# Designing a minibinder against a TnsA endonuclease N-terminal domain

The target was a TnsA endonuclease N-terminal domain-containing protein from Burkholderiales, possibly a single domain of it. The binder was a helical minibinder of 64 residues.

Target sequence: MVHWESLLERDAIYHFEYHPLVISYQEQPSIEIYYDALGKQHRYFPDFRLNLMDGSEIYIEVKPARFLATKKVQEKLQAVATRFEEQARQFRVMTEVEIRRQPLFANLIQIHKSSKRAAQIEPDTQMIKTLSGGPRWTLSDLCKKLLGIGQVLRLVRSKHLRVNLEASLSDDTEVWLADAHGGCNGSFYI

Starting binder: MNDETAYLLFVLFNQPPLKNALTPEEAEFVSRLRKEFFEEGKAPSEEEFKRLKEIYERAKKELQ

Modelled complex:
Amino acid sequence: MVHWESLLERDAIYHFEYHPLVISYQEQPSIEIYYDALGKQHRYFPDFRLNLMDGSEIYIEVKPARFLATKKVQEKLQAVATRFEEQARQFRVMTEVEIRRQPLFANLIQIHKSSKRAAQIEPDTQMIKTLSGGPRWTLSDLCKKLLGIGQVLRLVRSKHLRVNLEASLSDDTEVWLADAHGGCNGSFYI
Amino acid sequence: MNDETAYLLFVLFNQPPLKNALTPEEAEFVSRLRKEFFEEGKAPSEEEFKRLKEIYERAKKELQ
């Protein structure tokens, strides 16, 4: 049986996998310490560590929001957050409130499904750099030129195209060549 | 609503990117609601919850 928390952790991984600025992530990266209100030392095991393009790291706790409603959990996570802040290290709690927010989550799932097609057709990353009408297209124009949204999403997955994943995708959605001057960076809040 | 309230109060009070994006008035509002929620067992009103969500969404946009 798959635990509810493990399903939520899998859903969080879609954020990490398809975020343009996350280079890599590690599950259960470390044993950390924190101190409770009485000064007693405790051990803490973060769920993930993200490595970002700028060289920074973010430690992640994935927890269902209902557990944050208890004072005991709030006090523990506050003590953990305080300890990370004292060390100038980044710590964030993610719940389904953010992990499954729409339309972002639906967009991430759609990108994920584009990578699972049996043909595994690799996008032509050199052609996209010289494709007419760039470095900015509407989604509809790009779909016509690439013969389907699946190819566009594969280029987003491979980080060659950028799109605002916090908005619903429509015919008028702007799609940018990665690294284009003045373009969308594709980032979303984690 | 209690689940989302707990989440919003935690991140706006404790997590530096969002916590640091609050105005002094917003920080006081969040601090009061946090005390009421966790120490007194008092849920925010619908108006207070709406404002809490608006603060959260604005702060996230500023970090992007």

The target site combined a helical stretch from A65 to E85, a strand carrying F91 to V93, the nearby V97 and E98, and a terminal loop containing Y189. The binder's first helix lay across the middle, with the other helices reaching the edges.

All structures and changes in binding here were predicted, not measured. Each design edited the baseline, meaning the best binder up to that point.

## Q15→Y

For this binder, Q15→Y was predicted to hinder binding. The loop glutamine had touched target R92 and hydrogen-bonded to the backbone of V93. Tyrosine kept R92 and reached I58 and F91, but gave up that bond, a loss the added surface may not have repaid.

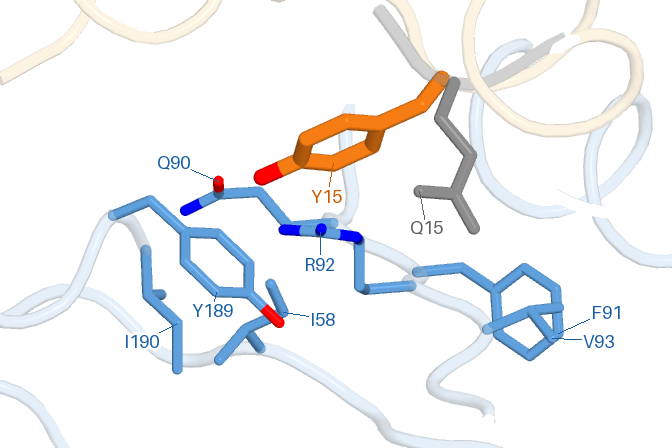
Q15→Y near target F91, R92 and V93, with the old side chain gray, the new one orange and target residues blue. The close-ups each come from a single predicted structure, whose polar contacts are dashed; the discussion ignores those that don't recur across predictions.

## R34→D and Q64→S

With R34→D and Q64→S, the modelled binder appeared to bind far less tightly. R34, in the third helix, had hydrogen-bonded to target Q78, while Q64 had grazed the terminal loop. Neither shorter replacement held a steady contact. The missing bond was a plausible cause, though the edits were not separated.

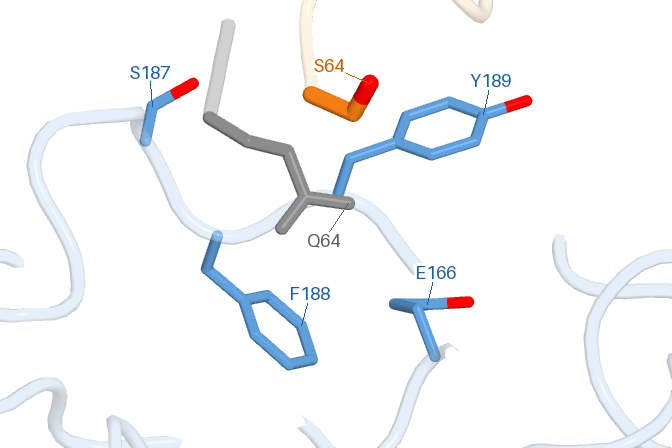
Q64→S beside target E166, F188 and Y189.

## D3→L and L18→F

When D3→L and L18→F were made, predicted recognition deteriorated sharply. D3 had rested against target A65 and R66, and L18 against Y189. The variant could not be placed reliably, so the contacts could not say which edit was responsible.

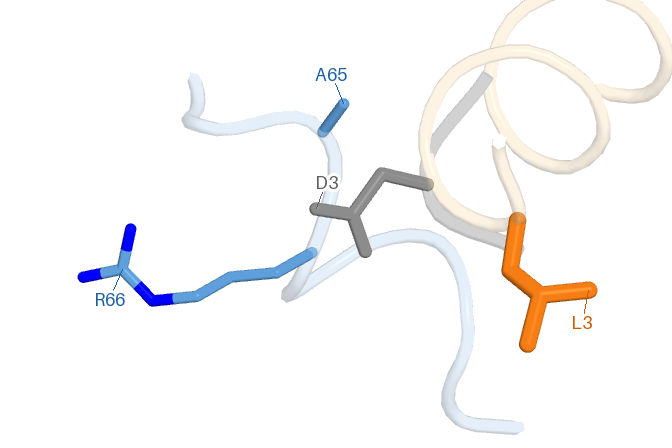
D3→L near target A65 and R66, with the variant laid onto the earlier pose.

## F37→L and F38→I

The variant with F37→L and F38→I had about the same predicted affinity, and the baseline was retained. In the third helix, position 37 lost a faint contact with target A69. Position 38 exchanged A69 for K71 and kept Q74. Smaller hydrophobic side chains seemed adequate at this edge.

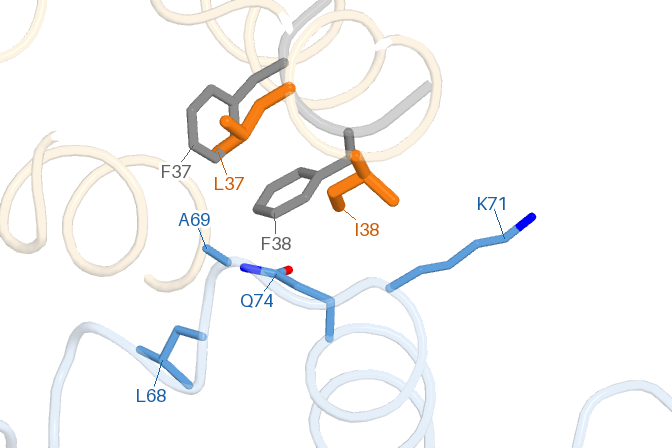
F38→I and F37→L beside target A69, K71 and Q74.

## Q15→R and L18→A

Against the baseline, Q15→R with L18→A was computed to be strongly negative for binding. No dependable binding arrangement emerged. Arginine could have been repelled by target R92, and alanine offered less surface to Y189, but both explanations remained conjecture.

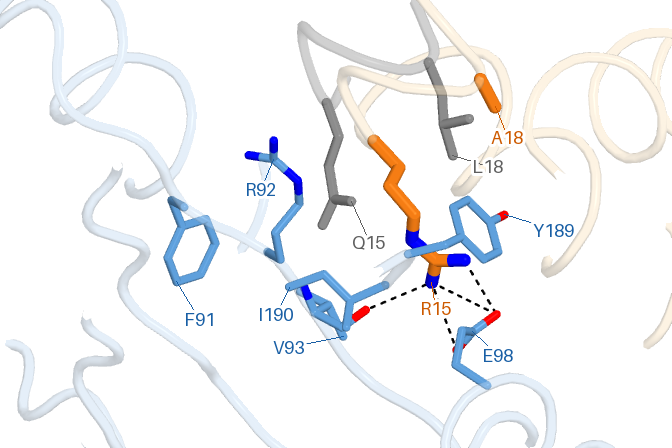
Q15→R and L18→A near target R92, V93 and Y189.

## F38→Y

F38→Y raised predicted binding, and this design became the baseline. The ring kept its contacts with target A69 and Q74, added K71, and gained a hydrogen bond to the backbone of L68. Tyrosine is phenylalanine plus a hydroxyl, so the likely benefit was a polar anchor added without sacrificing packing.

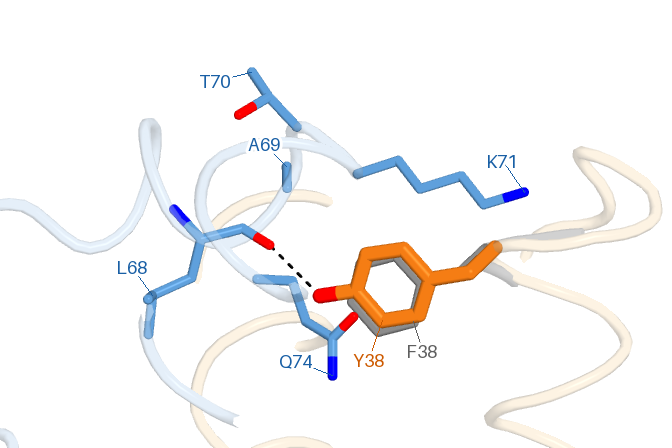
F38→Y beside target L68, A69, K71 and Q74.

## Q15→Y and K60→R

For this binder, Q15→Y with K60→R was predicted to help binding, and both edits were carried forward. Y15 again gave up the bond to target V93, this time lying against F91, R92 and Y189. In the fourth helix, R60 traded lysine's salt bridge to target E98 for one to E166, kept Y189, and touched the like-charged R101.

Q15→Y had fared worse alone, so its value may have depended on its neighbours. K60→R could not take sole credit, since it was never tried alone and the baseline had also changed.

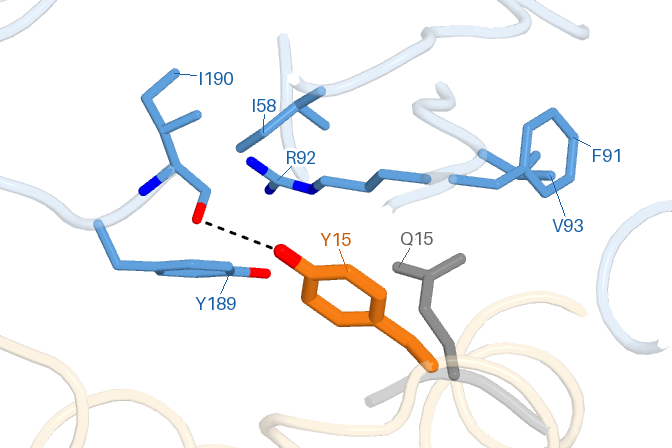
Q15→Y beside target F91, R92 and Y189.

## K19→A and L63→Y

With K19→A and L63→Y, the binder was expected to bind much less tightly. Alanine removed the second helix's salt bridge to target E85, while Y63 merely kept leucine's contact with Y189. The lost charge pair was the more evident suspect.

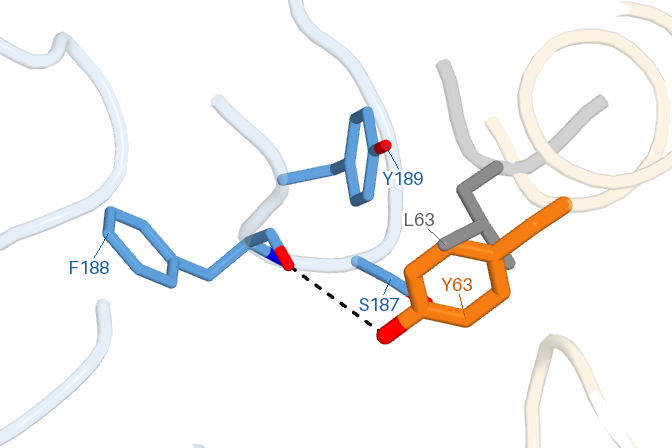
L63→Y beside target F188 and Y189.

## F37→P and Q64→T

Once F37→P and Q64→T were made, modelled recognition fell steeply. Position 37 left target A69, and position 64 lost E166 while keeping F188 and Y189. Binder Y38 also lost its backbone bond to L68 and its contacts with A69 and Q74. Proline lacks the backbone NH that helices rely on, so it may have displaced its neighbour.

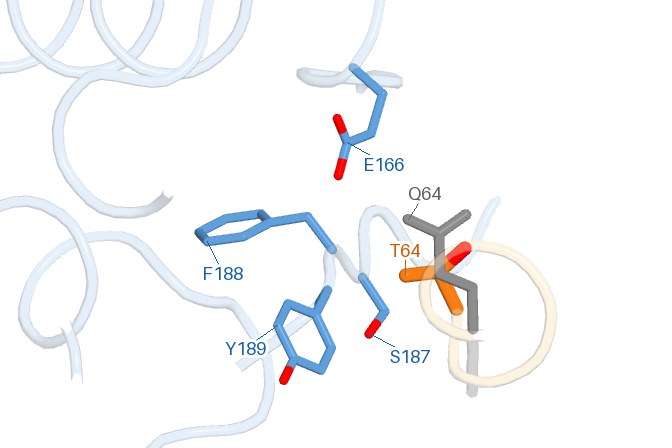
Q64→T near target E166, F188 and Y189.

## A6→L and Y38→R

The variant with A6→L and Y38→R showed a large loss of predicted affinity. L6, in the first helix, retained target L68 and A69 and added R66. R38 held no lasting contact, forfeiting tyrosine's packing and hydrogen bond. Its positive charge may have suited the neighbourhood of target K71 poorly, although leucine's bulk could also have mattered.

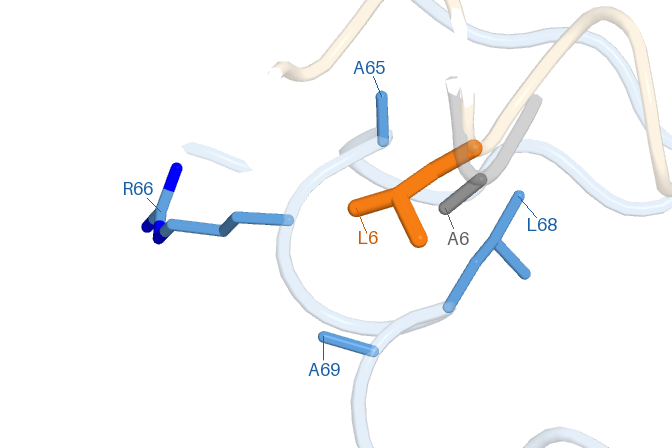
A6→L beside target R66, L68 and A69.

## E4→I and Y38→E

The computed outcome of E4→I with Y38→E was far below the baseline. I4 only brushed target V97, where glutamate had made firmer contact. E38 lost the bond to L68 and scarcely reached K71 and Q74. With either charge at position 38, the ring's snug fit was gone, though both designs carried a second edit.

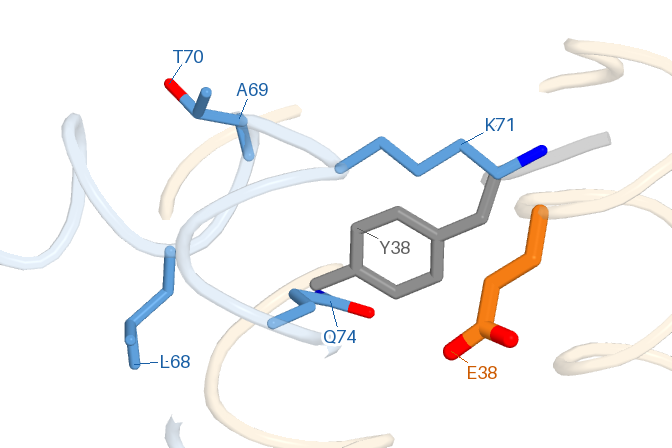
Y38→E near target L68, K71 and Q74.

## F10→S and N14→Y

F10→S and N14→Y brought predicted binding far down, leaving the binder's placement uncertain. F10 had sat centrally among target L68, L77, Q78 and V93, with N14 against Q78. Serine probably left that largely hydrophobic patch unfilled, and tyrosine may have crowded Q78.

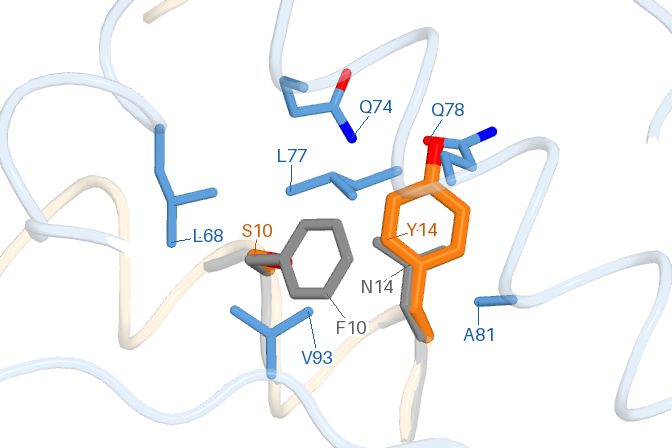
F10→S and N14→Y near target L77, Q78 and V93, with the variant laid onto the earlier pose.

## A6→M

For this binder, A6→M was predicted to hinder binding severely. Methionine kept target A69 but lost L68, and the distant binder R60 shifted from Y189 to I190. This single edit suggested that a small residue let the first helix seat closely, in keeping with the earlier design containing L6.

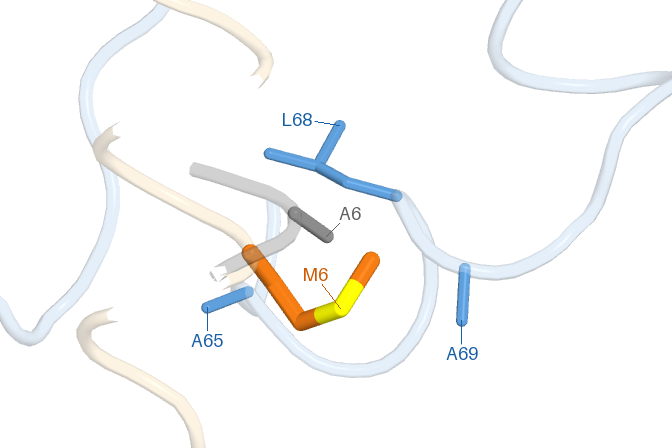
A6→M beside target A65, L68 and A69.

## Y7→L and N14→Q

With Y7→L and N14→Q, the modelled binder appeared to bind far more weakly and had no trustworthy position on the target. Y7 had spanned target T95, V97 and E98, and N14 had met Q78. Leucine's shorter reach or glutamine's extra length could each have disturbed the first helix.

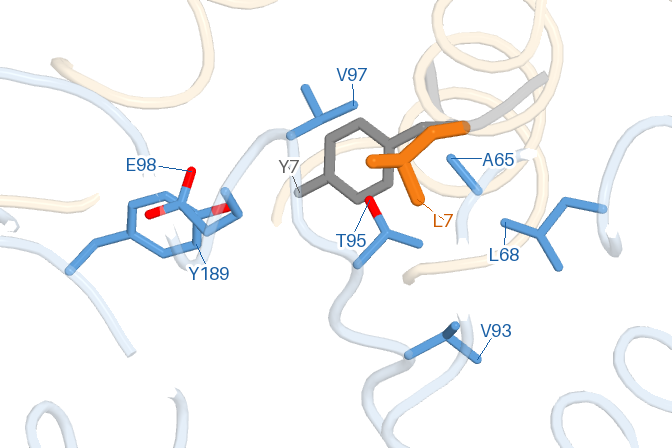
Y7→L near target T95, V97 and E98, with the variant laid onto the earlier pose.

## D3→G and K19→R

When D3→G and K19→R were made, predicted recognition improved, and both edits were kept. Glycine only skimmed target A65 and R66, but removed a negative charge near E96. R19 preserved the salt bridge to E85, and binder Y7 regained L68. Relieved repulsion or arginine's broader charged group could have explained the gain.

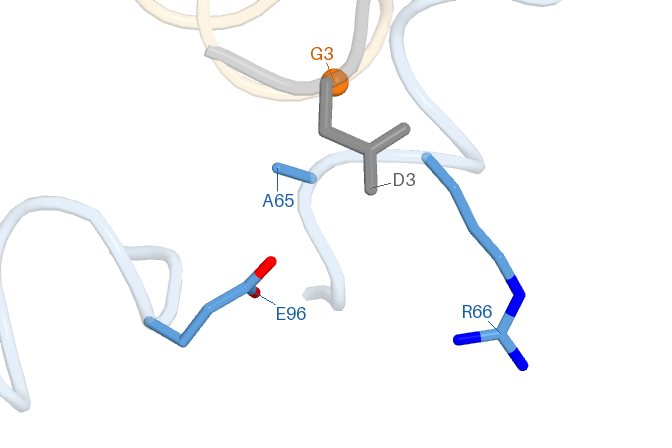
D3→G near target A65, R66 and E96.

## The final design

That last design was the best overall, carrying D3→G, Q15→Y, K19→R, F38→Y and K60→R. Its predicted binding was far better than the starting binder's, and its interface was modelled with confidence.

Final binder: MNGETAYLLFVLFNYPPLRNALTPEEAEFVSRLRKEFYEEGKAPSEEEFKRLKEIYERARKELQ

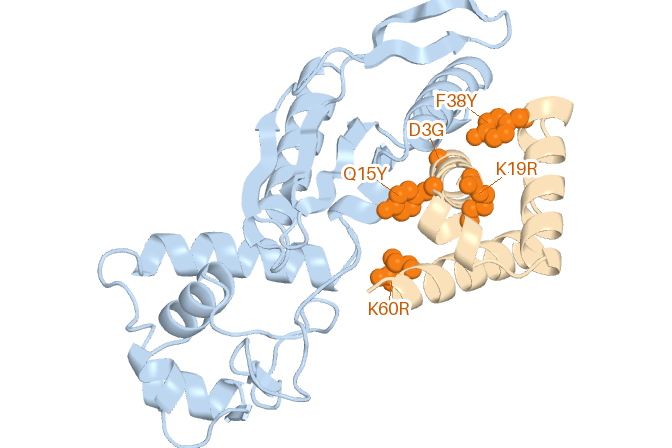
The final complex, with the target pale blue, the binder pale orange and the changed side chains as orange spheres.

## What this target wanted from a binder

The clearest evidence came from single edits. The predictions favored a small alanine at binder position 6, against target L68 and A69, and tyrosine at 38, packing near K71 and Q74 while bonding to the L68 backbone.

Paired edits pointed, less certainly, to aromatic Y7 and F10 over target V97 and the L68, L77 and V93 patch, with N14 and R34 meeting Q78. They also favored a positive residue at 19 for target E85, and L18 and L63 against Y189. Y15 was favored together with R60, and G3 together with R19.

The predictions argued against bulk at 6, charge at 38, proline at 37, shrinking the central aromatics, and giving up the polar links to target Q78 and E85.